The target is a (2Fe-2S) ferredoxin domain-containing protein, or possibly a single domain of it.

Target sequence: MKPTVNVCDGCCCGRVNKSNLAVPKDELKTLWREHDLSKHVNLRVTSCLGPCSRANVTLVSTAEGRTWLGGIASEDHYQTLVDWAQGVAEQGVDYPLPESLLALKFTPV

The site is mostly helical, with acidic and polar side chains surrounding a few nonpolar ones. The binder, a 79-residue miniprotein, faces it with its second helix.

Starting binder: QLMMVRMMAQMLHTAAMRMMVRRMANQMLRGVKFRRLHRERRRRERKKGDKEAERRDEREEREDEREERALRRVLAAAA

Backbone model:
Amino acid sequence: MKPTVNVCDGCCCGRVNKSNLAVPKDELKTLWREHDLSKHVNLRVTSCLGPCSRANVTLVSTAEGRTWLGGIASEDHYQTLVDWAQGVAEQGVDYPLPESLLALKFTPV
Amino acid sequence: QLMMVRMMAQMLHTAAMRMMVRRMANQMLRGVKFRRLHRERRRRERKKGDKEAERRDEREEREDEREERALRRVLAAAA
Repeated sequence: MKPTVNVCDGCCCGRVNKSNLAVPKDELKTLWREHDLSKHVNLRVTSCLGPCSRANVTLVSTAEGRTWLGGIASEDHYQTLVDWAQGVAEQGVDYPLPESLLALKFTPV
Repeated sequence: QLMMVRMMAQMLHTAAMRMMVRRMANQMLRGVKFRRLHRERRRRERKKGDKEAERRDEREEREDEREERALRRVLAAAA
């Protein structure tokens, strides 16, 4: 199964007037394209993933399940998603999410 | 950042170390590209005359250029 990174850029996500970090979707799309990551990891930018109270939200789907990441408040976290996708491309679908992202894991209600 | 790159240049004795250094250098270069893209977007959206923001962007670009040059030298050495 091909992993997918679902980046929320809607509802409350990316809304600077609500003190949420602007979502760097163009940067993500550019780096995905430049490093040919789409062959190994899907990038989807969506308007709402549901758990808006945890903005900014990203959902990582793999064969092992879904990992919800919330409270994304630093561009470094989005940069780390690119690095994770590169690790999947180089080493395979079992390449783990790093601890810096797992610290943002939550269980939606 | 430049201290980390200098340390990487000293860790090229084995094939495993060279592979690790290449992966780290490429990760850091992706970070440089990410920051550059973000800075370009900020410039397009900026109001004219915000000299403090422009000075900050120029400083960041100089820092990134130095880091990029050092990383490319490390990659060449680790090849």

All structures and effects on binding described here come from computational prediction, not from experiment. Each variant is made from, and compared with, the best design so far, called the template.

## Variant 1: Q1N and Q27K

Together, Q1N and Q27K are predicted to be advantageous. Binder position 1 lies in a loop and makes no lasting target contact with either residue. At position 27, in helix 2, lysine rests against target D83 as glutamine did. A positive charge plausibly suits this acidic neighbor, although no salt bridge appears and neither mutation is tested alone. Both enter the template.

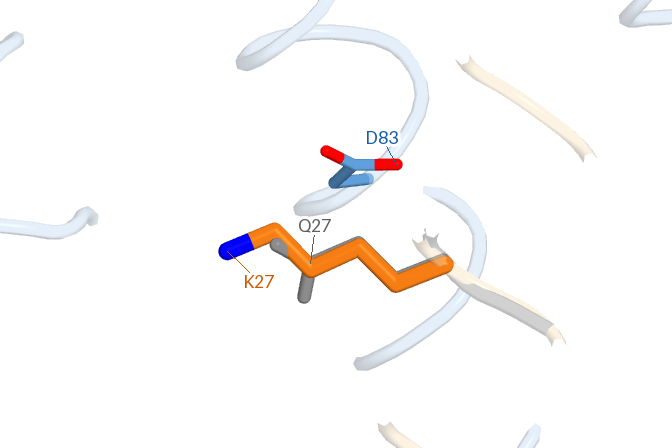
Q27K beside target D83, with the old side chain in gray, the new one in orange and target residues in blue. These views use one predicted model apiece and draw its polar contacts as dashes; the text goes by what most predictions agree on, which may be fewer bonds.

## Variant 2: R23I

R23I is predicted to be damaging. In the template, binder R23 reaches from helix 2 to form a salt bridge with target E90. Isoleucine, shorter and uncharged, makes no steady contact, so the lost charge pair is the likely cost. R23 stays.

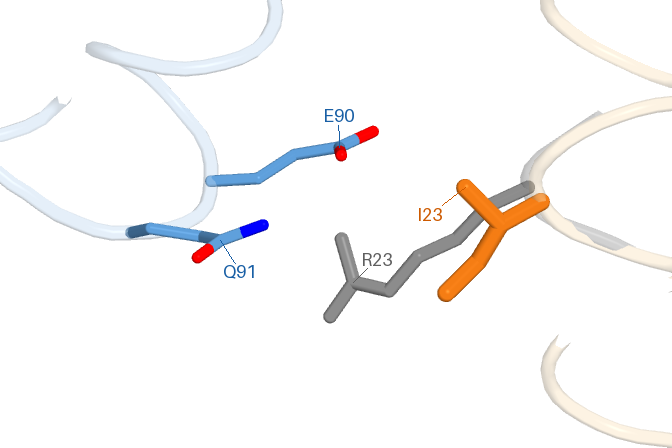
R23I with target E90 and Q91.

## Variant 3: F34R and R41K

Combining F34R with R41K is predicted to be severely damaging, and the pair is rejected. Binder F34 nestles among target P24, E27, L31, E75, Y78 and Q79, while R41, further along helix 2, pairs with target E27. The variant has no reliable binding position. Putting a charge where an aromatic ring packs is a plausible cause, but the shorter reach of lysine at 41 may also matter.

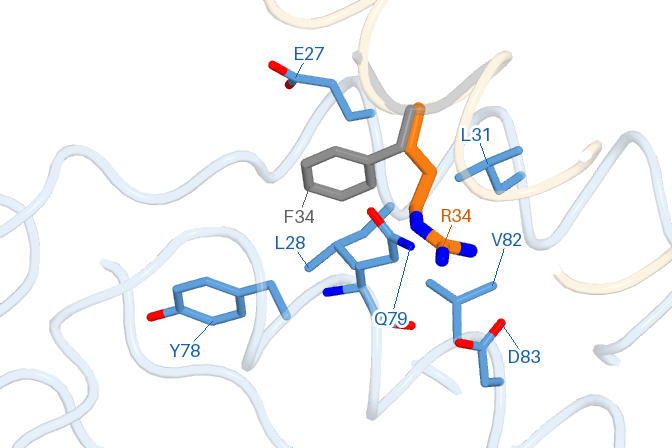
F34R overlaid on the template's pose, near target E27, L31, Y78 and Q79.

## Variant 4: R23Q and R41N

The prediction for R23Q with R41N is damaging. Binder Q23 loses the salt bridge to target E90, and N41 only grazes target E27, with which arginine was paired. Neutral amides apparently cannot replace these charges, though the cost cannot be divided between them. Both arginines remain.

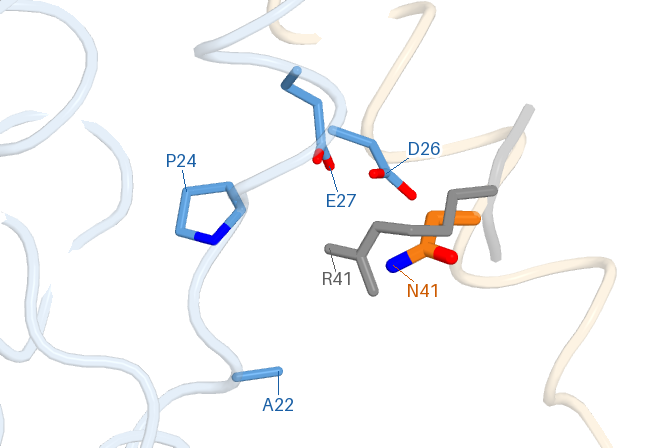
R41N near target P24, D26 and E27.

## Variant 5: R6M

R6M is predicted to be tolerated. Binder position 6 is in helix 1, where neither arginine nor methionine engages the target. With no clear gain, the template keeps R6.

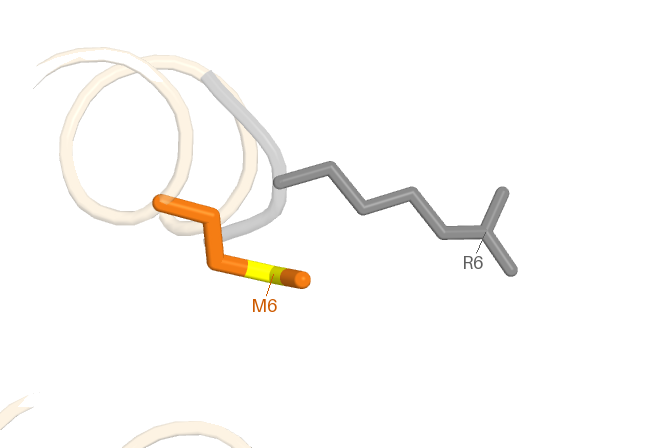
R6M, with no target residue close enough to draw.

## Variant 6: A16S

A16S is likewise predicted to be neutral and is not retained. Although it belongs to helix 2, binder position 16 lies outside the interface, and the added hydroxyl finds no partner on the target.

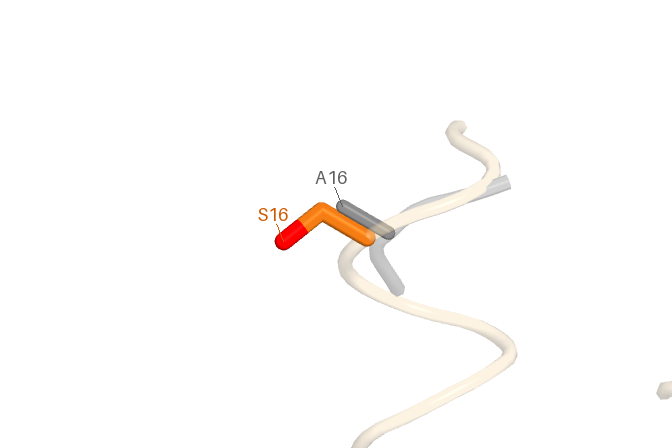
A16S, with no target residue within drawing range.

## Variant 7: F34W

F34W is predicted to be advantageous. Tryptophan keeps the contacts of binder F34, extends to target L28 and forms a hydrogen bond with target E75. Its larger ring probably fills the pocket more fully, while the indole NH offers a donor that phenylalanine lacks. Nearby, binder R41 gains a salt bridge to target E75, and binder R44 gains one to target D26. W34 joins the template.

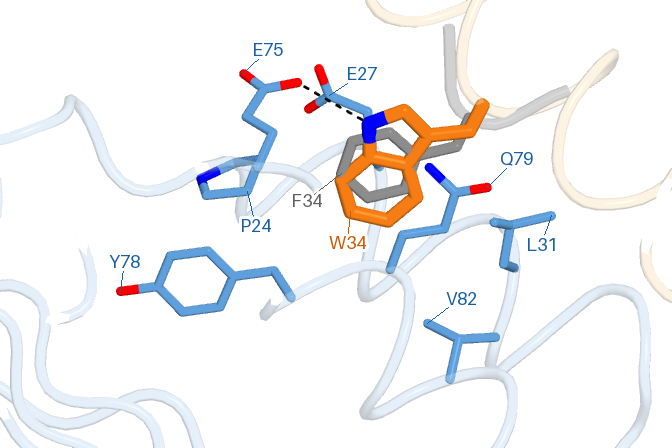
F34W among target P24, E27, L31, E75, Y78 and Q79.

## Variant 8: R30A

On its own, R30A is predicted to be highly damaging. Binder R30 lies against target H35, D83 and Q86 and forms a salt bridge with D83. Alanine offers neither the reach nor the charge, and the model no longer places the binder with confidence. R30 thus appears to be an anchor, and it is kept.

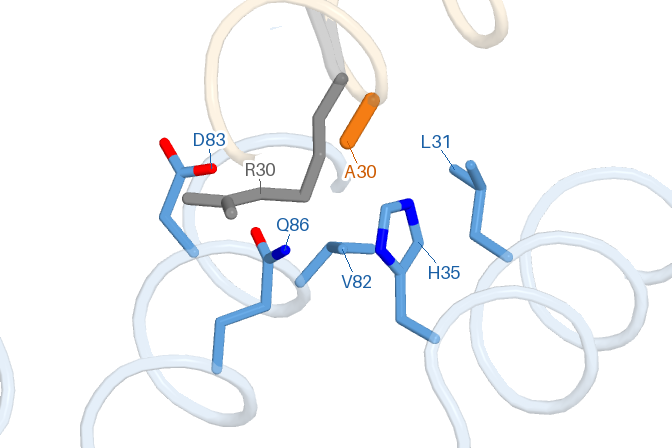
R30A with target H35, D83 and Q86.

## Variant 9: R23Q and K33N

A large loss is predicted for R23Q with K33N, marking the pair as damaging. In the template, binder R23 pairs with target E90 and touches Q91, while binder K33 lies across target L31 and pairs with E34. No dependable complex emerges with the amides, perhaps because both charge pairs go at once. The template is unchanged.

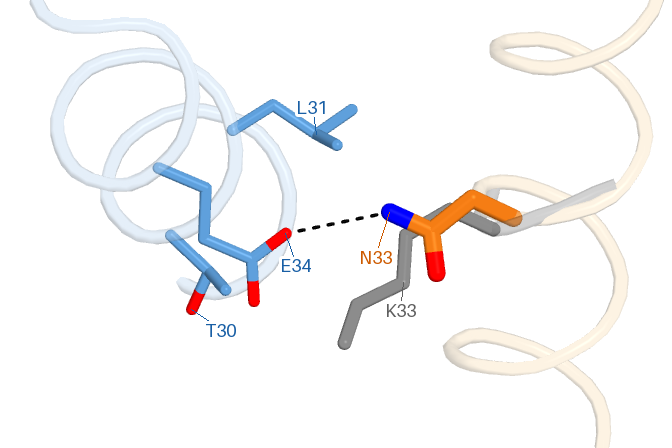
K33N near target T30, L31 and E34.

## Variant 10: L37F and R41E

L37F with R41E is predicted to be strongly damaging and is discarded. Binder L37 fits against target E27 and T30, and binder R41 bridges target E27 and E75. The variant's placement is uncertain. Glutamate at 41 would be expected to repel both former partners, and phenylalanine may fit poorly at 37, but the effects are not separated.

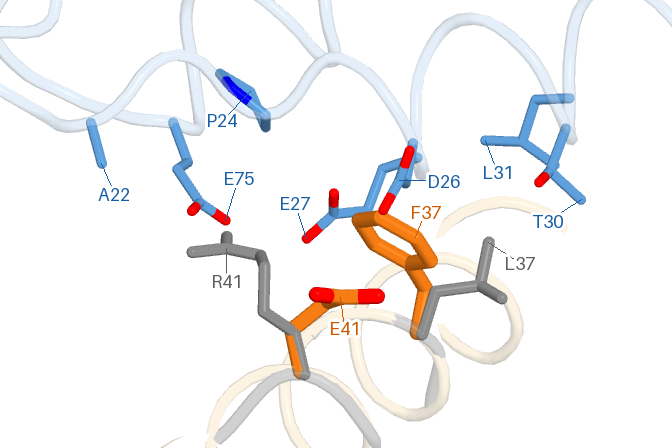
L37F and R41E overlaid on the template's pose, near target E27, T30 and E75.

## Variant 11: W34Y and L37Y

W34Y with L37Y is predicted to be tolerated, with no clear gain or loss. The binder, however, docks differently. Its Y34 sits outside the tryptophan pocket, against target Q91, D94 and Y95, with a hydrogen bond to D94. Its Y37 meets target P96 instead of E27 and T30. The result therefore does not show that tyrosines suit the original site, and neither is adopted.

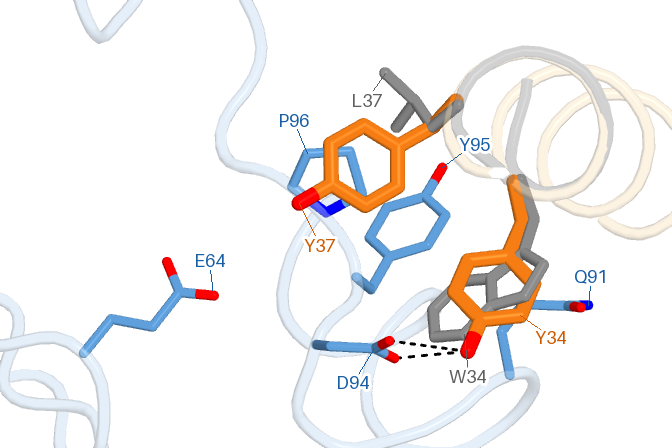
W34Y and L37Y near target Q91, D94, Y95 and P96, with the old binder overlaid on the new pose.

## Variant 12: K33E

Reversing a charge with K33E is predicted to be damaging. Binder E33 still touches target L31, but it places a negative charge beside target E34, formerly the lysine's partner. The salt bridge from binder R23 to target E90 also disappears. New hydrogen bonds (binder E33 to target H35, binder H38 to target E27) and contact between binder L37 and target L31 apparently fail to compensate. K33 stays.

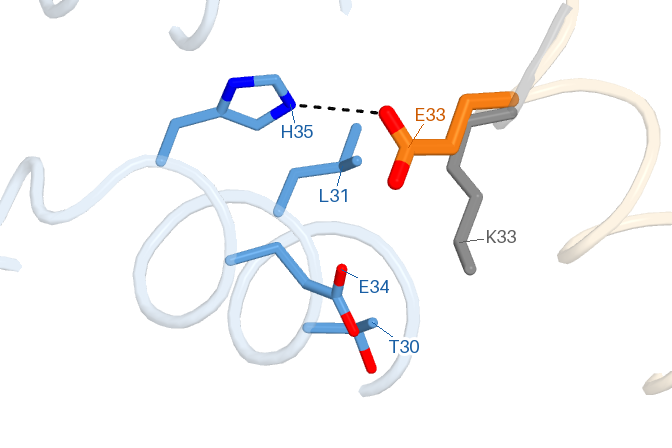
K33E with target L31, E34 and H35.

## Variant 13: W34K

W34K is predicted to be severely damaging, and the model finds no convincing way to dock it. Lysine could in principle pair with the target glutamates around the pocket, but its thin chain cannot reproduce the broad contact of binder W34 with target L28, L31 and Y78. Filling the pocket seems to matter more than matching the charge at its rim. W34 is retained.

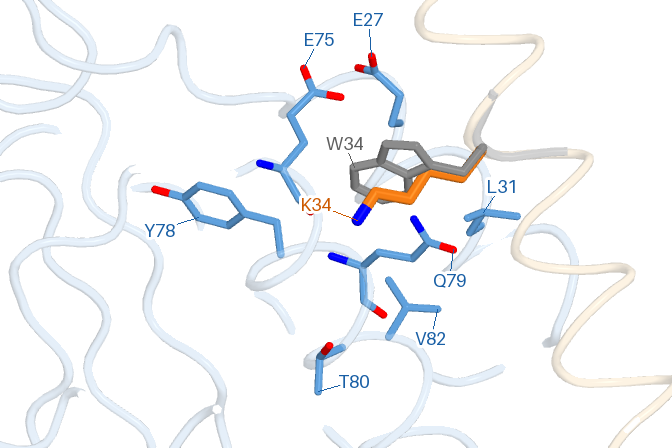
W34K overlaid on the template's pose, near target E27, L31, E75 and Y78.

## Variant 14: L37N

The prediction for L37N is strongly damaging, so leucine remains. Binder L37 covers target E27 and T30, probably through their nonpolar carbons. Asparagine is similarly branched but polar, and it yields no settled complex. This suggests that the contact needs a hydrophobic surface despite its polar neighbors.

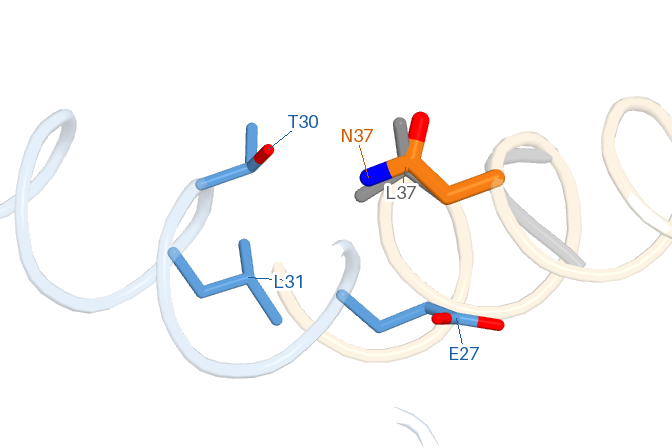
L37N overlaid on the template's pose, near target E27, T30 and L31.

## Variant 15: G31R

G31R is predicted to be tolerated, without a clear benefit. Binder G31, in helix 2, only brushes target Q79. Arginine lies against Q79, hydrogen bonds to it and forms a salt bridge with target D83. These added contacts do not explain the unchanged outcome. The template keeps glycine.

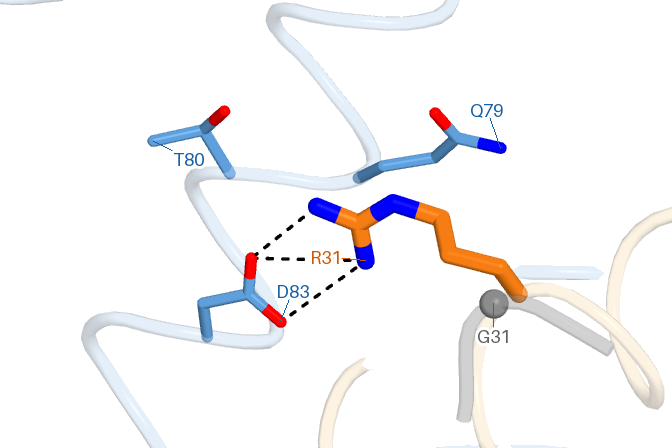
G31R with target Q79, T80 and D83.

## Variant 16: L37D

Like the asparagine substitution, L37D is predicted to be highly damaging and is dropped. The binder again lacks a trustworthy placement. Aspartate removes the nonpolar surface that leucine presents to target E27 and T30, and it may repel E27. Since neutral asparagine also fares badly, lost hydrophobic contact is the likelier common cause.

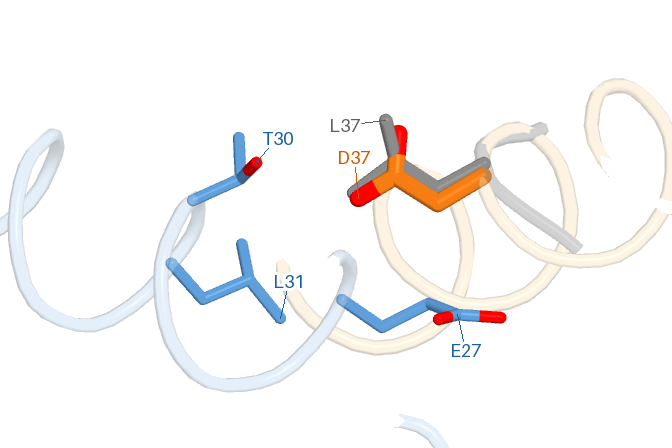
L37D overlaid on the template's pose, near target E27, T30 and L31.

## Variant 17: H38S

H38S is predicted to be advantageous. At binder position 38, one helical turn beyond W34, histidine and serine both hydrogen bond to target E75, so the contacts alone do not account for the gain. The smaller side chain may fit more easily where W34 and R41 also approach E75. S38 is carried forward.

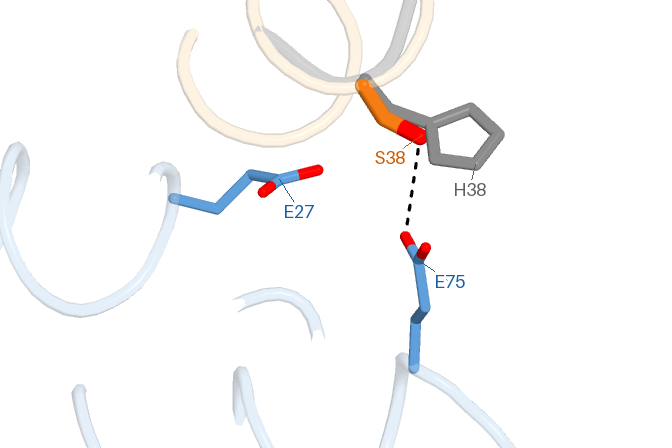
H38S with target E27 and E75.

## Variant 18: R30K and W34Q

Pairing R30K with W34Q is predicted to be very damaging, and the template stands. No well-defined complex forms in the model. Lysine preserves the charge of binder R30 but lacks its broad guanidinium group for engaging target D83. Glutamine can donate a hydrogen bond but lacks the ring with which W34 fills its pocket. Either change could be responsible.

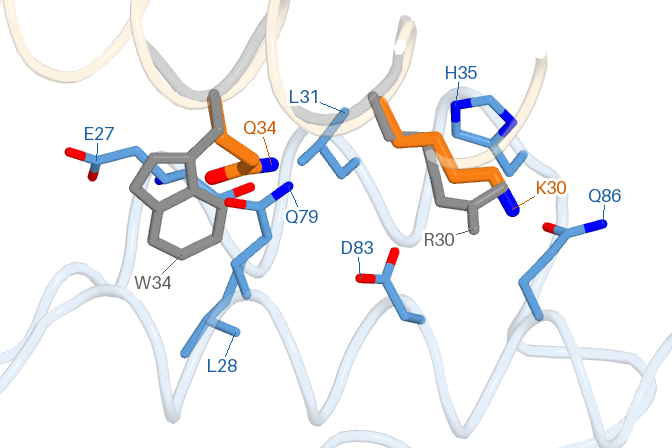
R30K and W34Q overlaid on the template's pose, near target L31, H35, Q79, D83 and Q86.

## The resulting design

The best design overall is variant 17, which carries Q1N, Q27K, F34W and H38S. It is predicted to be far better than the starting binder, and its interface is modelled with confidence.

Final binder: NLMMVRMMAQMLHTAAMRMMVRRMANKMLRGVKWRRLSRERRRRERKKGDKEAERRDEREEREDEREERALRRVLAAAA

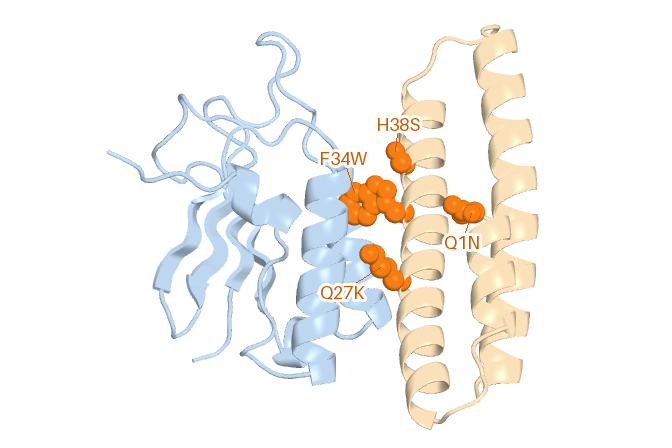
The final complex, with the target in pale blue, the binder in pale orange and side chains that differ from the start as orange spheres.

## What this target wants

The predictions favor a helix with a hydrophobic center flanked by positive charges. Binder positions 30, 34 and 37 appear to carry the interface. Position 30 favors arginine, paired with target D83. Position 34 favors a large aromatic residue, best of all tryptophan, which packs against target L28, L31 and Y78 and hydrogen bonds to E75. Position 37 favors leucine against target E27 and T30.

Around this center, the predictions favor long, basic binder side chains: R23 for target E90, K33 for target E34, R41 for target E27 and E75, and possibly K27 beside target D83. At binder position 38, serine is preferred to histidine as a partner for target E75.

The changes to avoid are flexible polar or charged residues at binder position 34, small polar ones at 37, truncation of R30, and neutralizing or reversing the flanking charges. Mutations away from the interface, at 6 and 16, offer no predicted gain, and position 31 shows that extra contacts need not bring one either.